Researcher: The target is a bacterial RNA pyrophosphohydrolase. What site does our 78-residue minibinder face?

Target sequence: MYRKGVSALIINKNDEFLLVNLESFEDKYFAVPGGGIEQGETLENAAYREVYEELGIAKTSLQFAGQSNIPIKFKFKVIKMNHDSKDYEGSEKYFFGFRFIGADNEIKPKDGEVRAYKWASFVQLKDYLLFDEQLKNTQEKIKEIFTDF

Starting binder: NERKRRKKRIQKELREQHNAALRNALNISTTDDDDDVVLSADLDDDDDDDDVDKIFKLLFRMVDFLLFAGMDVSVIIR

Predicted complex (target, then binder):
């Protein structure tokens, strides 16, 4: 069984992408918003929910731009979870694209969860997405979903 | 109170394992012998469902990041 999650590529009017630094990470590690799905939840609804929970951005401030047809799948090397007997073989992550059509002052990083956010242009992504695979996968999903890159 | 201290200790240990793995990945480790990232924790059978849920939520955020960063990840929860 693969654990399903979502990632949200949110672009603004200046062609910049929304990145977050989570409180649980050191302050230099950024990622796109996202998280795991909840039981009975569609992938699209999970994407809207995670963005709202992390950043306070309402669904009405996001315009759907597309969805990747191919999730990114990873197989765990070793899994031993003796507690709730959920045996995941790996993780699969679905990418969604949105255009931010709200005001910047709407963005409210969730206290205790999101330390900071940044808008980064495509060229600037390398300055925030510090791992080669992270950067490569994000750029490929941006190009798949958004035609201008 | 002892549960709260244990829960915070487990979360701190997971954060330390995670941060060490990220620092190593930026430096590009030179050996393949058991260099994979292992995230592990010991949970009591008595732990509250809310406490366990919070630890798993943190764990999977870390796993997702590590996998997306290109690492091989193992998870061991006892």
């Amino acid at each position: 069984m693969y654990r399903k999650g979502v990632s949200a590529l949110i672009i603004n009017k200046n062609d910049e992408f929304l990145l977050v630094n989570l409180e649980s990470f050191e302050d230099k590690y950024f990622a796109v918003p996202g998280g795991g799905i909840e039981q009975g939840e569609t992938l699209e609804n999970a994407a809207y929910r995670e963005v709202y929970e992390e950043l306070g951005i309402a669904k009405t401030s996001l315009q759907f731009a597309g969805q990747s047809n191919i999730p990114i799948k990873f197989k765990f090397k070793v899994i031993k979870m003796n507690h709730d007997s959920k045996d995941y073989e790996g993780s699969e992550k679905y990418f969604f694209g949105f255009r931010f059509i709200g005001a910047d002052n709407e963005i409210k990083p969730k206290d205790g969860e999101v330390r900071a956010y940044k808008w980064a242009s495509f060229v600037q992504l390398k300055d925030y997405l510090l791992f080669d695979e992270q950067l490569k996968n994000t750029q490929e999903k941006i190009k798949e979903i958004f035609t201008d890159f | 109170n002892e549960r709260k201290r244990r829960k915070k200790r487990i979360q701190k240990e997971l954060r330390e394992q995670h941060n060490a793995a990220l620092r190593n990945a930026l430096n590009i480790s030179t050996t393949d012998d058991d260099d994979d990232v292992v995230l592990s924790a010991d949970l009591d059978d008595d732990d509250d469902d809310d406490d366990v849920d919070k630890i798993f939520k943190l764990l999977f955020r870390m796993v997702d990041f590590l996998l997306f960063a290109g690492m091989d990840v193992s998870v061991i929860i006892r």

Modeller: A surface of strands, loops and parts of helices, mixing aromatic and charged side chains. Every structure and binding outcome here is predicted from a model of the interface, not measured.

Researcher: Each round starts from the best design so far. What does D36N, in the binder's first strand, do?

Modeller: Predicted affinity falls. Neutral asparagine loses the salt bridge to target K77. Binder D72 forms one instead, apparently without making up the loss.

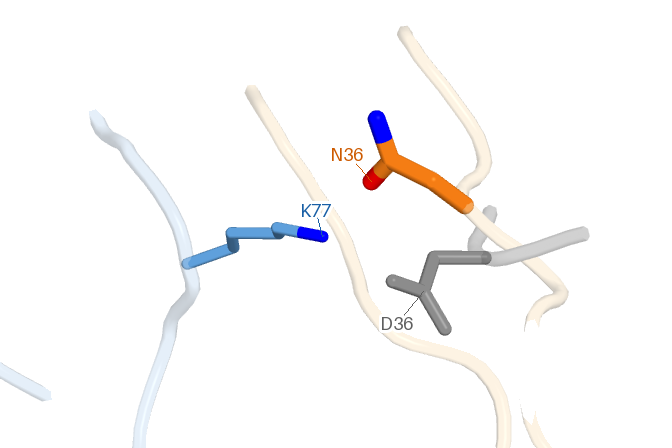
D36N beside target K77, with the old side chain gray, the new one orange and target residues blue. Each close-up shows one of several predicted models, with close polar atoms joined by dashes; the discussion ignores those that don't recur across predictions.

Researcher: And L43K in that strand, with R61M in the second helix?

Modeller: Predicted binding is far weaker. L43 lay against target H83, while R61 touched target L22 and formed salt bridges with E54 and E113. Methionine cannot pair with those acids, but the variant has no reliable pose, and either swap could be responsible.

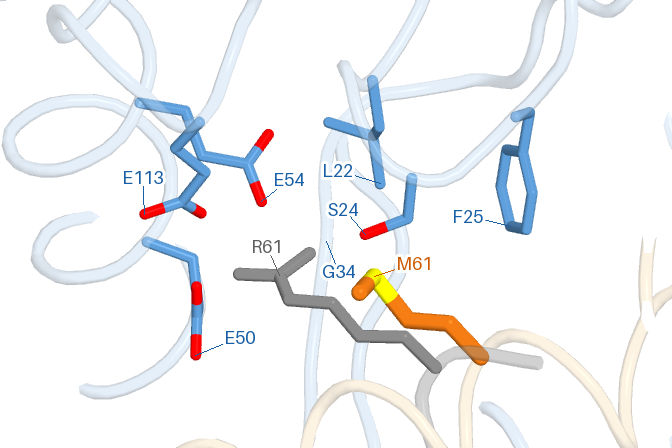
R61M with target residues including L22, E54 and E113.

Researcher: What about F68A in the second helix and V75I in the second strand?

Modeller: The pair scores below the start. F68 nestled among target F74, F95, Q134 and N137, and V75 made backbone hydrogen bonds to target V78 and K80. Alanine probably leaves a cavity, though the new geometry is uncertain and the effects are entangled.

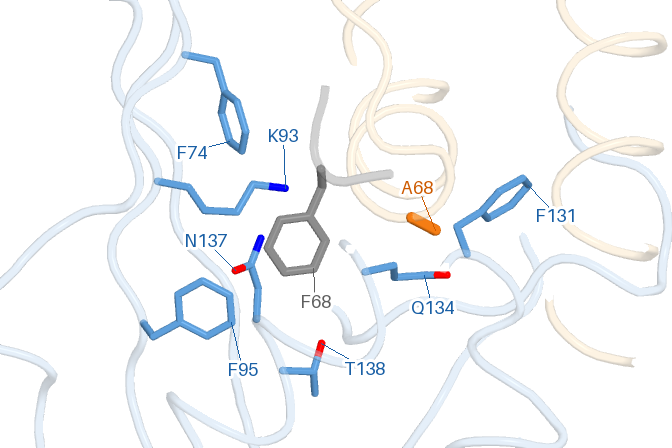
F68A laid onto the earlier pose, among target F74, F95, Q134 and N137.

Researcher: How does S74W, in the second strand, fare?

Modeller: It is expected to reduce affinity. Serine sat against target V78. Tryptophan may be too bulky there, but its placement is unresolved.

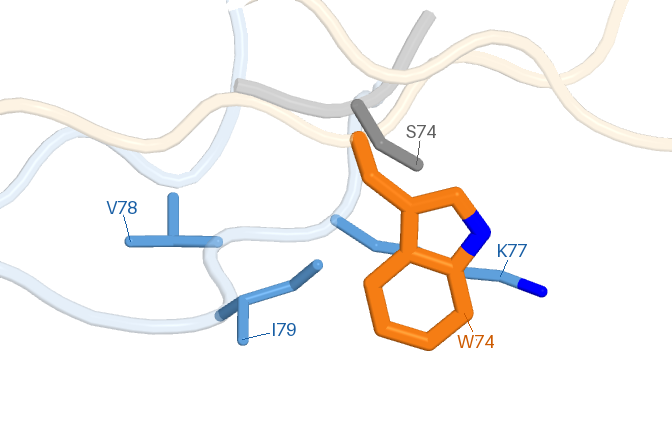
S74W near target K77, V78 and I79.

Researcher: F56N in the second helix, together with V75W?

Modeller: Predicted affinity falls sharply. F56 only grazed target H83, whereas V75 paired with the target's strand. A large ring might disrupt that pairing, although there is no dependable structure and F56N may contribute.

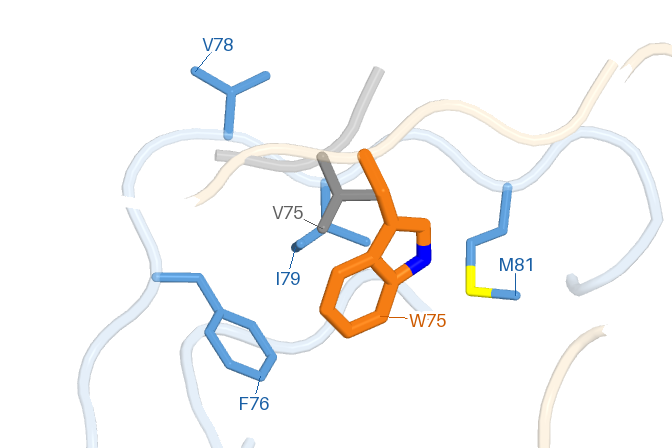
V75W among target F76, V78, I79 and M81.

Researcher: What comes of R15P in the first helix and I77Q in the second strand?

Modeller: They score far below the start. R15 scarcely reached target S24; I77 rested on target M81 and bonded to the backbone of K80 and N82. Proline may break the helix, and polar glutamine may suit methionine poorly. No trustworthy pose settles it.

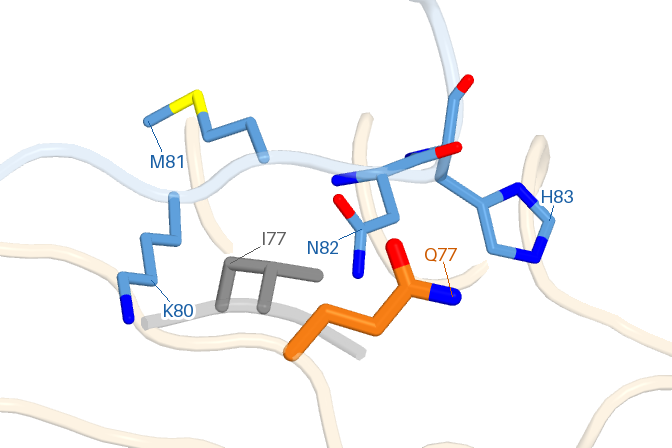
I77Q laid onto the earlier pose, beside target K80, M81, N82 and H83.

Researcher: Suppose D36Y comes with L26I in the first helix and A69L in the second.

Modeller: Predicted binding is weaker, with the arrangement unclear. L26 touched target Y29, L130 and F131, and A69 also met F131. Reshaping both could crowd that patch, while tyrosine at binder position 36 lacks the charge for a salt bridge.

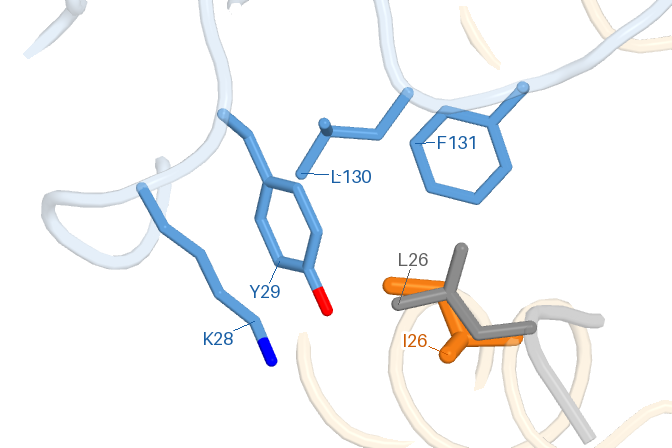
L26I near target K28, Y29, L130 and F131.

Researcher: And G70S, in the loop after the second helix?

Modeller: It is expected to reduce affinity greatly. Glycine hardly contacted target E133, and serine cannot be placed confidently, so contacts don't explain this. The turn may need backbone angles that glycine adopts most easily.

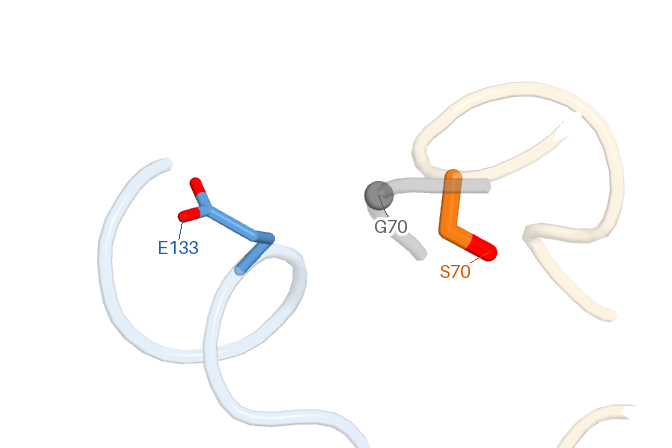
G70S laid onto the earlier pose, near target E133.

Researcher: What about D64I in the second helix, plus I77Y?

Modeller: Predicted affinity drops steeply. D64 had a salt bridge to target R3 and a hydrogen bond to S91, which isoleucine's side chain cannot make. Tyrosine might also crowd target M81, though the complex is too uncertain to tell.

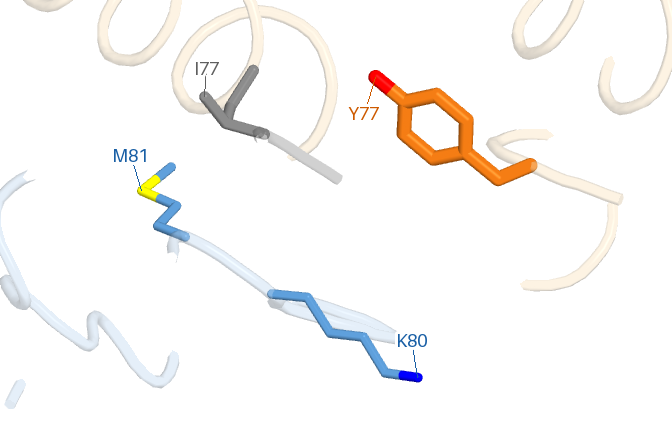
I77Y laid onto the earlier pose, beside target K80 and M81.

Researcher: How do L22F, F56Y and F60Q, across both helices, do?

Modeller: They score far below the start, without a reliable pose. Binder L22 contacted target Y29 and F131, F56 was peripheral, and F60 sat among target R3, F76, M81 and Y88. Losing that well-surrounded ring is one plausible cause.

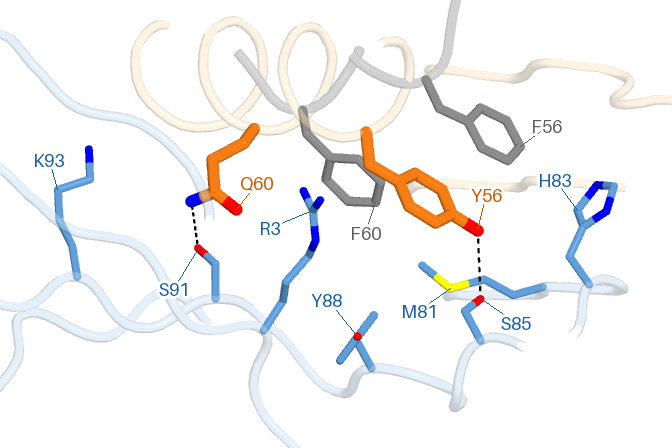
F60Q and F56Y with target residues including R3, M81, H83 and Y88.

Researcher: D36F with L43S?

Modeller: Predicted binding is much weaker. Phenylalanine removes the charge facing target K77, and serine offers target H83 less surface than leucine did. Both could matter, but the new contacts are unknown.

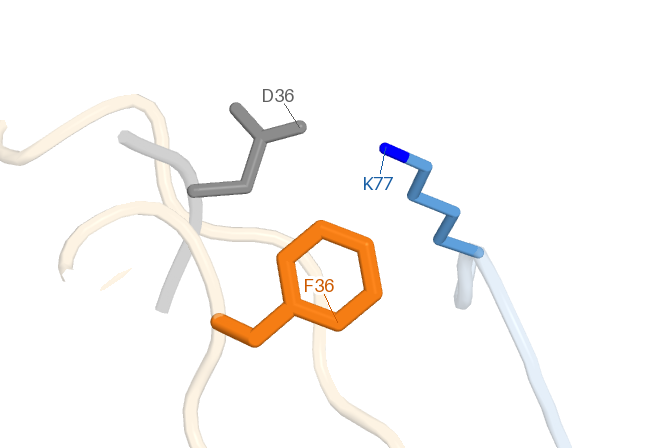
D36F beside target K77.

Researcher: What does I77V do?

Modeller: Predicted affinity rises, making this the best design so far. Valine keeps the backbone bonds to target K80 and N82 and the contact with M81. Unchanged contacts don't explain the gain; perhaps the smaller branched side chain fits more easily.

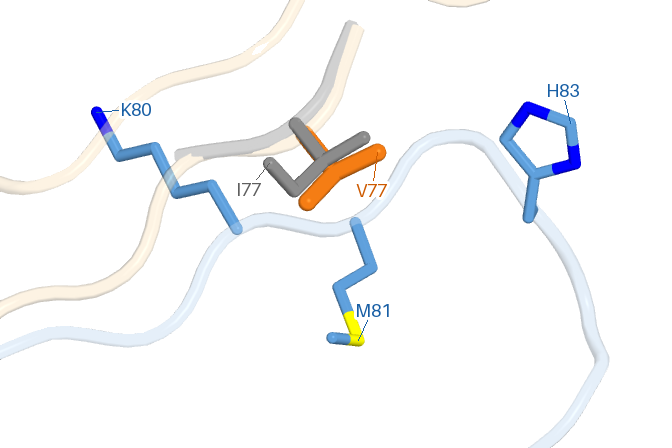
I77V near target K80, M81 and H83.

Researcher: With V77 carried forward, how does D36N fare?

Modeller: It scores below the best design so far. Asparagine still lies against target K77, but without the salt bridge. Two losses from this lone swap suggest that the charge matters.

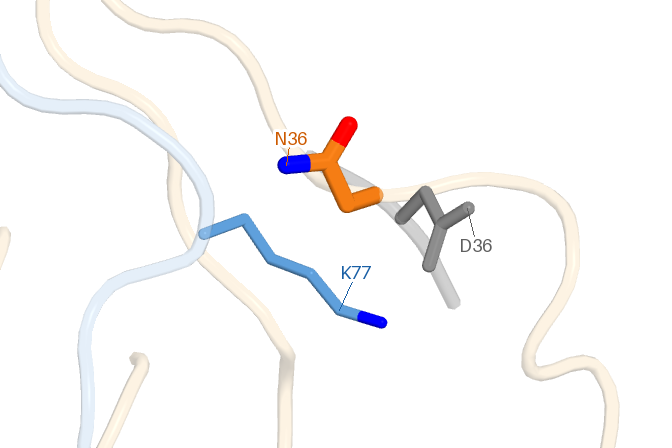
D36N beside target K77.

Researcher: And V75I by itself?

Modeller: Predicted affinity falls. Isoleucine keeps the backbone bonds and adds contacts with target F76 and M81, while binder D64 gains a salt bridge to target K93 and binder F65 reaches target Y29. However, binder F56, F68 and M71 lose target M81, N137 and F131, respectively, which may outweigh the additions.

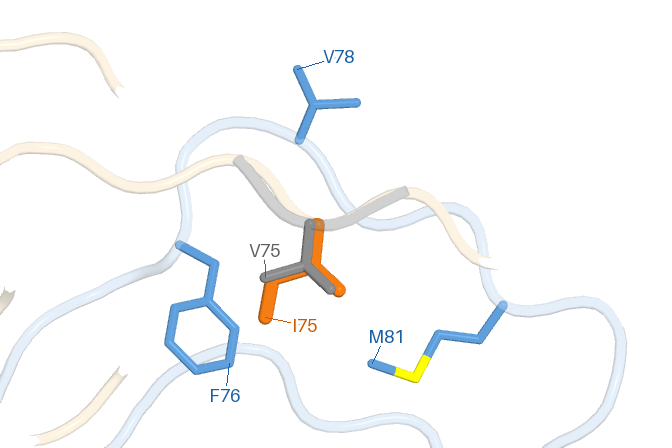
V75I among target F76, V78 and M81.

Researcher: What about F68M, with D72S in the second strand?

Modeller: Predicted binding is stronger, and both swaps stay. Flexible methionine keeps target F74, F95, N137 and the backbone bond to Q134, and adds K93. Binder position 72 only brushes target K77, before and after. The previous round's new D64 and F65 contacts appear here too. Methionine may fit the pocket better, but neither swap is isolated.

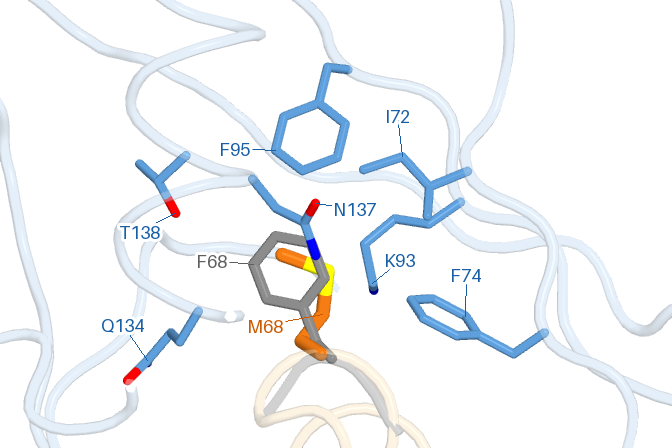
F68M with target residues including F74, K93, F95 and N137.

Researcher: How about R15E and H18A in the first helix?

Modeller: Together they are expected to enhance affinity, and both are kept. Glutamate adds a hydrogen bond to target S24, which arginine merely touched. Alanine largely gives up histidine's contact with target F25, but binder M62 now meets that ring. Binder R61 and F65 gain packing with target E113 and F30, respectively, while binder M71 loses target F131. The helices may settle more favorably overall.

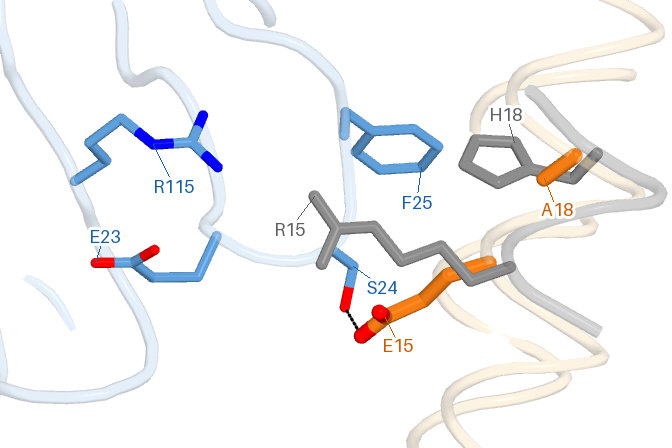
R15E and H18A near target E23, S24, F25 and R115.

Researcher: And L26A?

Modeller: Predicted affinity is about the same, so leucine stays. Alanine loses target L130 and only skims Y29 and F131, suggesting that leucine's contacts there contribute little.

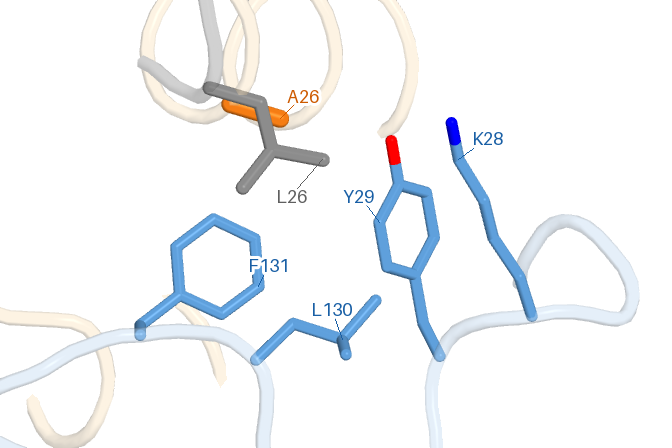
L26A near target K28, Y29, L130 and F131.

Researcher: What happens with L43I and V75I in the strands, and M62I in the second helix?

Modeller: The trio scores above the best design so far and is kept. I43 retains contact with target H83 and adds a backbone hydrogen bond to it, and I62 stays against target F25. I75 keeps its backbone bonds and meets target F76 and I79, while binder D64 loses packing with target K93. V75I alone lowered predicted affinity, so either its surroundings now suit it or its companions offset it.

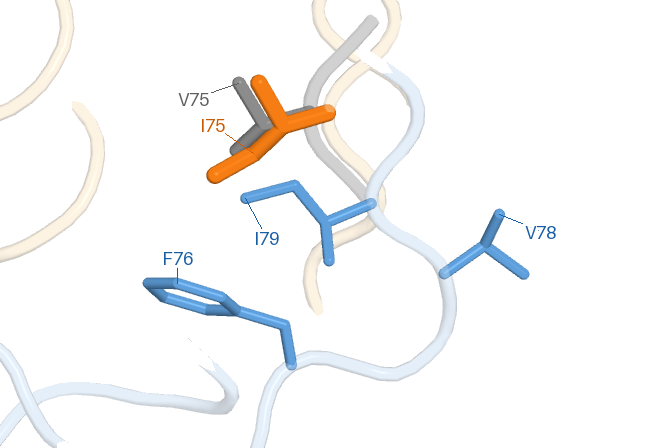
V75I among target F76, V78 and I79.

Researcher: Which design is best overall?

Modeller: The one carrying R15E, H18A, L43I, M62I, F68M, D72S, V75I and I77V. Its predicted binding is far stronger than the start's, and its interface is confidently modelled.

Final binder: NERKRRKKRIQKELEEQANAALRNALNISTTDDDDDVVLSADIDDDDDDDDVDKIFKLLFRIVDFLLMAGMSVSIIVR

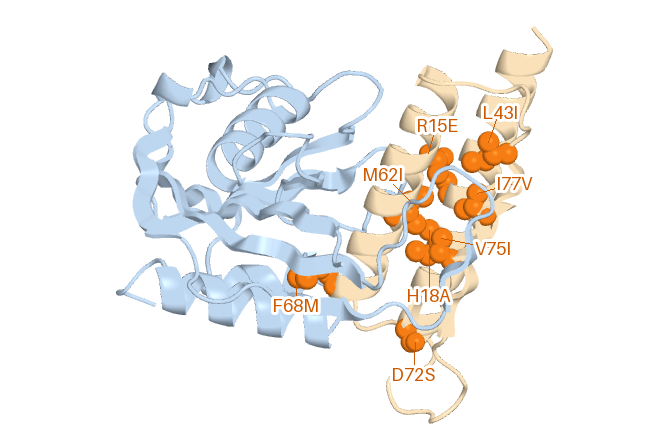
The whole final complex, target pale blue and binder pale orange, with side chains that differ from the start as orange spheres.

Researcher: So what does this target want from a binder?

Modeller: The predictions favor a strand pairing through binder positions 73, 75 and 77 with the backbone of target K77, V78, K80 and N82. Compact, branched side chains suit it: valine at 77, and valine or, depending on context, isoleucine at 75.

They also favor a hydrophobic helix face. Binder F60, V63 and L67 gather around target F76, binder I62 and F65 meet target F25, and binder M68 lies against target F74. Complementary charges accompany them, with binder D36, R61 and D64 facing target K77, E113 and R3, respectively. Of these, only D36 is tested alone. In the first helix, glutamate at 15 with alanine at 18 is favored, and position 26 tolerates alanine.

Keep glycine at binder position 70, and avoid neutralizing 36 or putting tryptophan at 74. The combined swaps argue more tentatively against large aromatics at 75 and 77, polar replacements at 43, 60 and 77, uncharged residues at 61 and 64, alanine at 68, and proline in the first helix.